Nanobody variants against a gammaproteobacterial PIN domain-containing protein

Target sequence: MIFDTNIFIYADRGVLSAKQLILDTQDRAISAVTYMEYVPFCRNKQELAVFEKMLNALHFTIYDIDSSISYQARQIVKQYALSHSVEMGDALIAATAIMHNELLCTSNIKHFIPITELNLEHYSPE

Starting nanobody (VHH) sequence: QVQLVESGGGLVQAGGSLRLSCAASGFVDLIQFVAWFRRAPGKEREFVAAIDSVDGDTFYTDSVKGRFTISRDHAKNTVSLQMNSLRPEDTAVYYCATRLRLVPPYYWGQGTRVTVSA

The site on this PIN domain-containing protein includes a helical patch (Ile109, Lys110, Ile113), the following loop (Pro114, Thr116, Leu118) and a strand running from Asn119 to His122, with Ser83, His84 and Ser124 also taking part. Residues are numbered sequentially along each chain, not by an antibody scheme. All structures and effects on binding described here come from computation rather than experiment.

Candidate 1. Arg101Phe, in CDR3 of the starting nanobody, greatly reduces predicted binding. The arginine forms a salt bridge with target Glu121 and a hydrogen bond to the backbone of target His122, whereas the mutant cannot be placed reliably on the target. A bulky nonpolar ring probably suits this polar spot poorly. The starting design is retained.

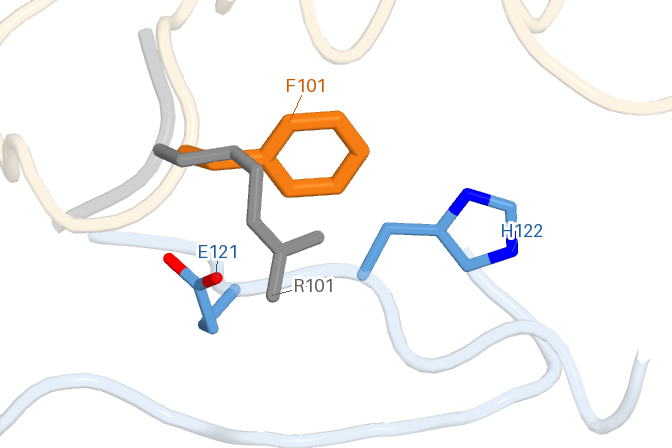
Arg101Phe is overlaid on the earlier design's pose, with the old side chain in gray, the new one in orange, and target Glu121 and His122 in blue. These views use one predicted model apiece and draw its polar contacts as dashes; only those that persist from model to model count as bonds in the text.

Candidate 2. Pro105Gly, also in CDR3, greatly improves predicted binding. Proline only grazes target Asn119, while glycine hydrogen-bonds to it through the backbone. Removing the proline ring frees a backbone NH and relaxes the loop's geometry, which may let CDR3 settle against the strand. This becomes the best design so far.

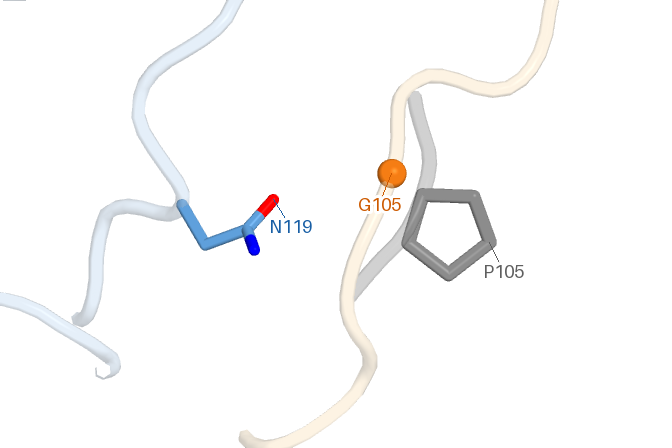
Pro105Gly is shown with target Asn119.

Candidate 3. With Gln32Lys in CDR1, predicted binding is sharply reduced. Glutamine hydrogen-bonds to the target backbone at Leu120 and His122 and rests against Glu121; the lysine variant yields no trustworthy model of the complex. An amide both donates and accepts hydrogen bonds, a likely advantage here over lysine, which only donates. Gln32 stays.

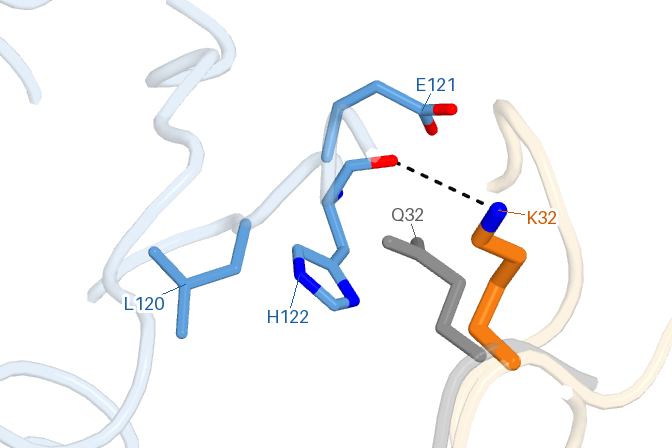
Gln32Lys is shown with target Leu120, Glu121 and His122.

Candidate 4. The CDR1 mutation Phe33Thr reduces predicted binding. The ring lies against target Ile109, Ile113 and Leu120, but threonine scarcely reaches the isoleucines. Nearby contacts rearrange: binder Gln32, for example, gains a hydrogen bond to target Glu121 and loses its bond to Leu120. The small polar side chain seems to cover this hydrophobic patch inadequately, and Phe33 is kept.

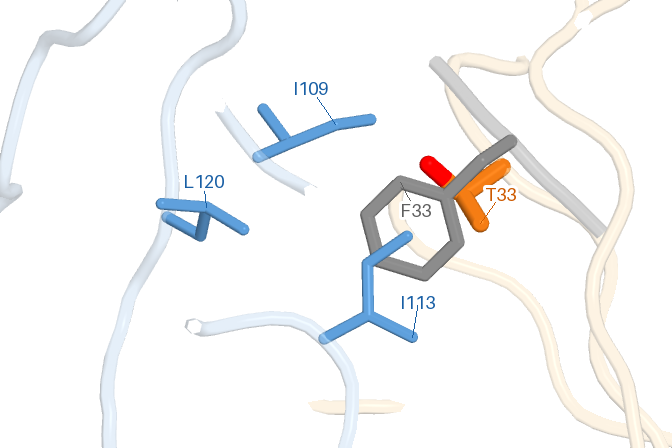
Phe33Thr is shown with target Ile109, Ile113 and Leu120.

Candidate 5. Gly105Asn, in CDR3, leaves predicted binding reduced relative to the best design so far. Both residues make the backbone hydrogen bond to target Asn119, so the contacts do not explain the difference. The loop may benefit from glycine's small size or conformational freedom. Gly105 remains.

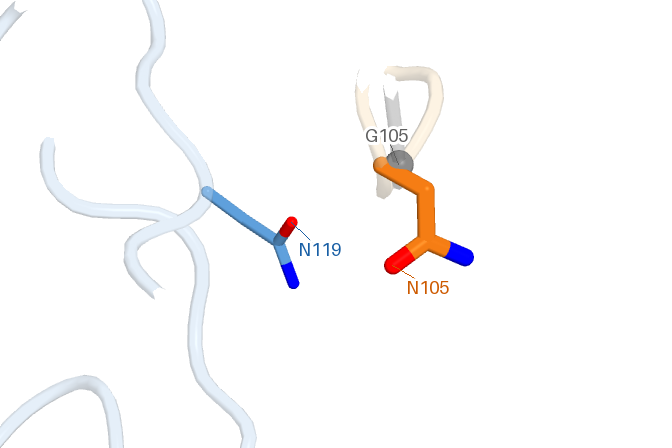
Gly105Asn is shown with target Asn119.

Candidate 6. After Leu100Asn in CDR3, predicted binding is greatly reduced. Leucine has no persistent contact with the target, yet the variant's binding mode becomes uncertain. One possibility is that this hydrophobic side chain supports the loop's shape from within the nanobody. The mutation is dropped.

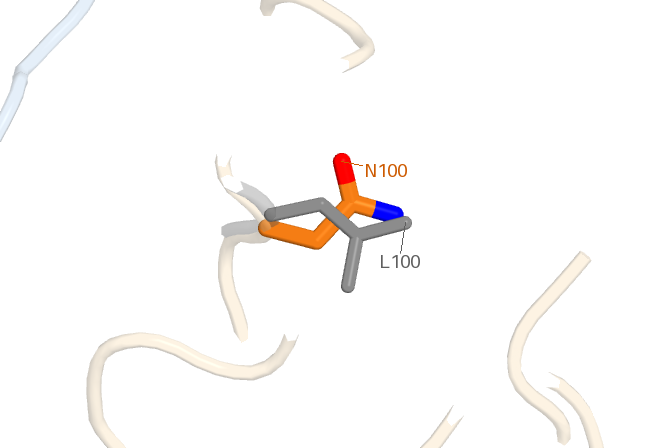
Leu100Asn is shown with no target residue near enough to draw.

Candidate 7. With Asp52Ile in CDR2, predicted binding is improved. A hydrogen bond to target His122 gives way to nonpolar contact with target Ile109. Binder Phe37 and Val54 gain contacts with target Pro114 and Ser124, respectively, while binder Phe33, Phe47 and Phe59 each lose some packing. A branched hydrocarbon plausibly suits the edge of the hydrophobic patch better than a carboxylate does. Ile52 is carried forward with Gly105.

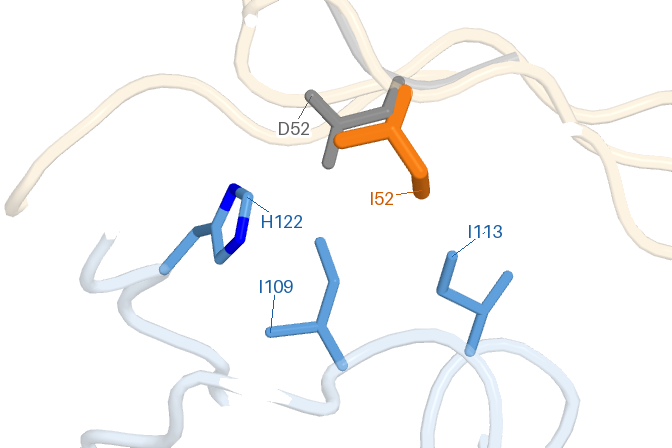
Asp52Ile is shown with target Ile109, Ile113 and His122.

Candidate 8. Arg101Ser, in CDR3, leaves predicted binding essentially unchanged. Serine replaces the salt bridge to target Glu121 with a hydrogen bond. Set beside the phenylalanine result, this suggests that a compatible polar partner for the glutamate matters more than positive charge. The best design so far keeps Arg101.

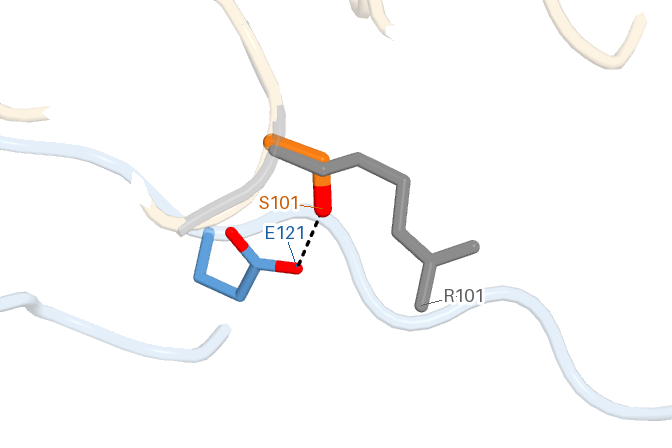
Arg101Ser is shown with target Glu121.

Candidate 9. For Arg99Lys in CDR3, predicted binding is about the same. Arginine hydrogen-bonds to target Asn119 and lies against both it and Leu120; lysine retains only the packing against Asn119. Arginine's additional contacts therefore appear to bring little net benefit. The mutation is not adopted.

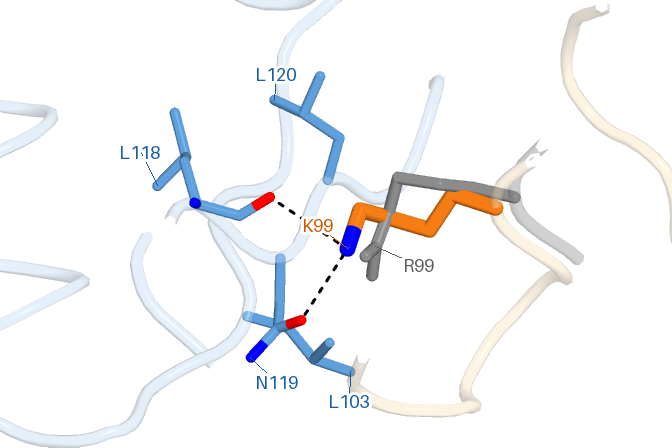
Arg99Lys is shown with target Leu103, Leu118, Asn119 and Leu120.

Candidate 10. Together, Phe59Tyr in CDR2 and Arg101Glu in CDR3 reduce predicted binding. Either ring at position 59 rests on target Lys110, while at position 101 the salt bridge is replaced by a negative charge close to target Glu121. Repulsion is the likelier cause, although neither mutation is tested alone. Both are discarded.

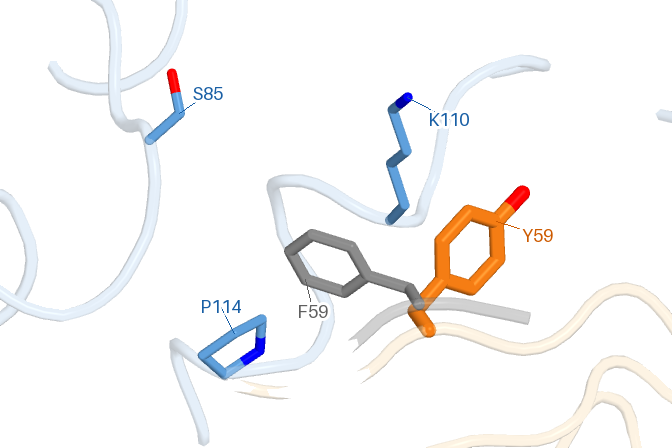
Phe59Tyr is shown with target Ser85, Lys110 and Pro114.

Candidate 11. Val54Trp, in CDR2, reduces predicted binding. Valine and tryptophan both contact target Ser124, so the contacts offer no clear explanation. The large indole finds no new partner and may be awkward to accommodate. Val54 is retained.

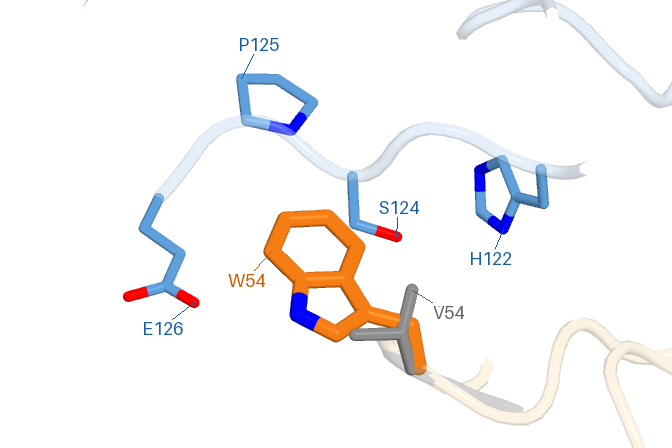
Val54Trp is shown with target His122, Ser124, Pro125 and Glu126.

Candidate 12. When Arg99Asn and Tyr106Trp are combined in CDR3, predicted binding is improved. Asn99 gives up arginine's contacts with target Asn119 and hydrogen-bonds to the backbone of target Leu120. At position 106, tyrosine bonds to the backbone of target Ile113 and leans on Thr116; tryptophan lies against both residues and bonds to the target backbone at Thr116 and Leu118. Broader packing and better-placed backbone bonds may both help, but the mutations' contributions cannot be separated. Both enter the best design so far.

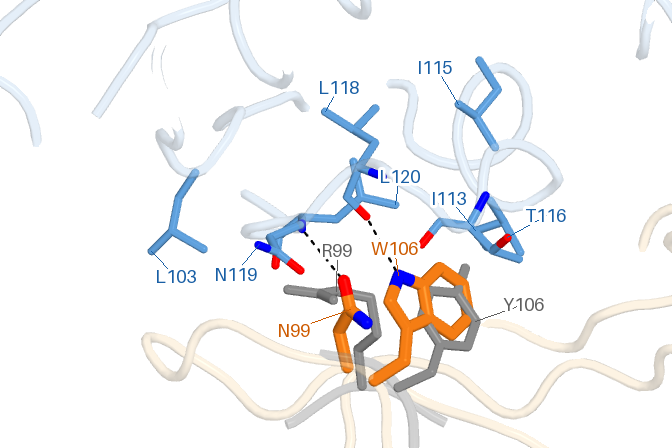
Tyr106Trp and Arg99Asn are shown with target residues including Ile113, Thr116, Leu118, Asn119 and Leu120.

Candidate 13. Pairing Phe33Leu in CDR1 with Asn99Asp in CDR3 greatly reduces predicted binding. Beforehand, Phe33 covers target Ile109 and Ile113, and Asn99 bonds to the backbone of target Leu120; afterwards, no dependable arrangement of the complex emerges. Leucine offers less surface and aspartate lacks the amide's hydrogen-bond donor, so either or both could be responsible. Neither is kept.

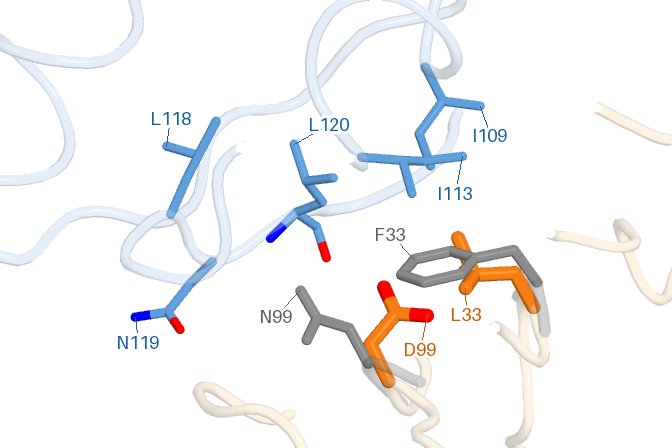
Phe33Leu and Asn99Asp are shown with target Ile109, Ile113, Leu118, Asn119 and Leu120.

Candidate 14. With Gln32Arg in CDR1 and Gly105Gln in CDR3, predicted binding is reduced. Arg32 merely brushes target His122, losing glutamine's hydrogen bonds to the strand backbone. Gln105 preserves the backbone bond to target Asn119, which also gains bonds from binder Asn99 and Pro104, but binder Arg101 and Trp106 lose contacts with target His122 and Ile113, respectively. Earlier single mutations at both positions were unfavorable, so either change may contribute. Gln32 and Gly105 stay.

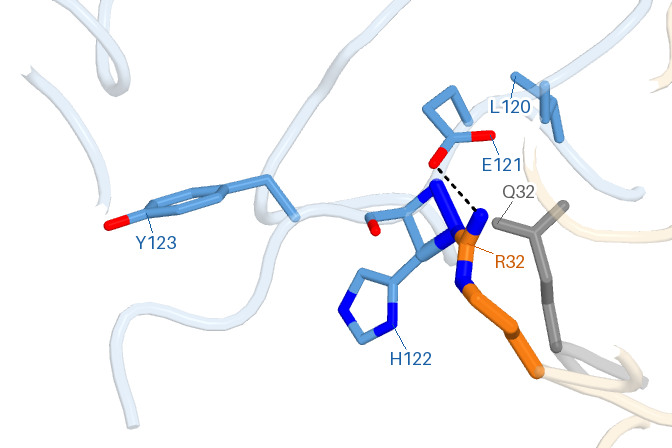
Gln32Arg is shown with target Leu120, Glu121, His122 and Tyr123.

Candidate 15. Ala50Gln in CDR2 and Leu102Asp in CDR3 jointly leave predicted binding much reduced. Gln50 keeps alanine's contact with target Ile113 and adds a hydrogen bond to the backbone of target Lys110, while binder Phe47 and Phe59 lose their respective contacts with those residues. Asp102 retains the backbone bond to target Glu121 but replaces leucine's packing with a like charge, and the salt bridge from binder Arg101 disappears. Crowding and repulsion are both plausible, and the pair is set aside.

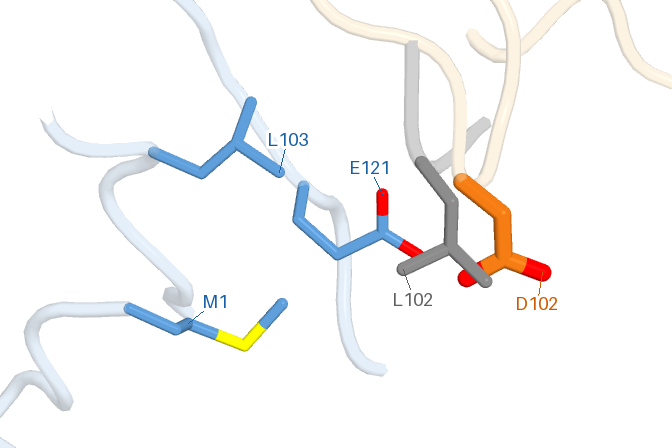
Leu102Asp is shown with target Met1, Leu103 and Glu121.

The best design overall is candidate 12, which carries Asp52Ile, Arg99Asn, Pro105Gly and Tyr106Trp. Its predicted binding is greatly improved over the start, and its interface is modelled with confidence.

Final nanobody sequence: QVQLVESGGGLVQAGGSLRLSCAASGFVDLIQFVAWFRRAPGKEREFVAAIISVDGDTFYTDSVKGRFTISRDHAKNTVSLQMNSLRPEDTAVYYCATNLRLVPGWYWGQGTRVTVSA

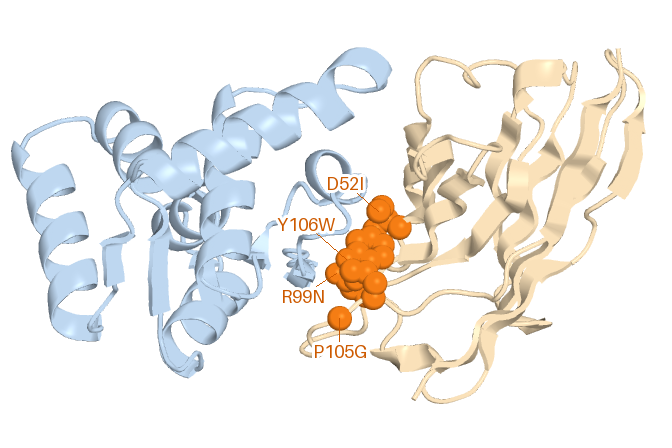
The whole final complex is shown with the target in pale blue, the binder in pale orange and the side chains that differ from the start as orange spheres.

Along the target's Asn119 to His122 strand, the predictions favor hydrogen bonds involving the backbone, made by neutral amides at binder positions 32 and 99, glycine at 105 and the main chain of Leu102. Arginine or serine at binder position 101 suits target Glu121. Over target Ile109 and Ile113, they favor hydrophobic cover from binder Phe33, Ala50, Ile52 and Phe59. Binder Trp106, introduced together with Asn99, extends this cover toward target Pro114 and Thr116 alongside the framework residues Phe37, Phe47 and Trp108, which are not varied.

The predictions disfavor long cationic side chains at binder position 32, threonine at 33, tryptophan at 54, phenylalanine at 101, and proline or asparagine at 105. Paired mutations also suggest avoiding acidic residues at 99, 101 and 102. Binder Leu100 is best preserved, even though it has no steady partner on the target.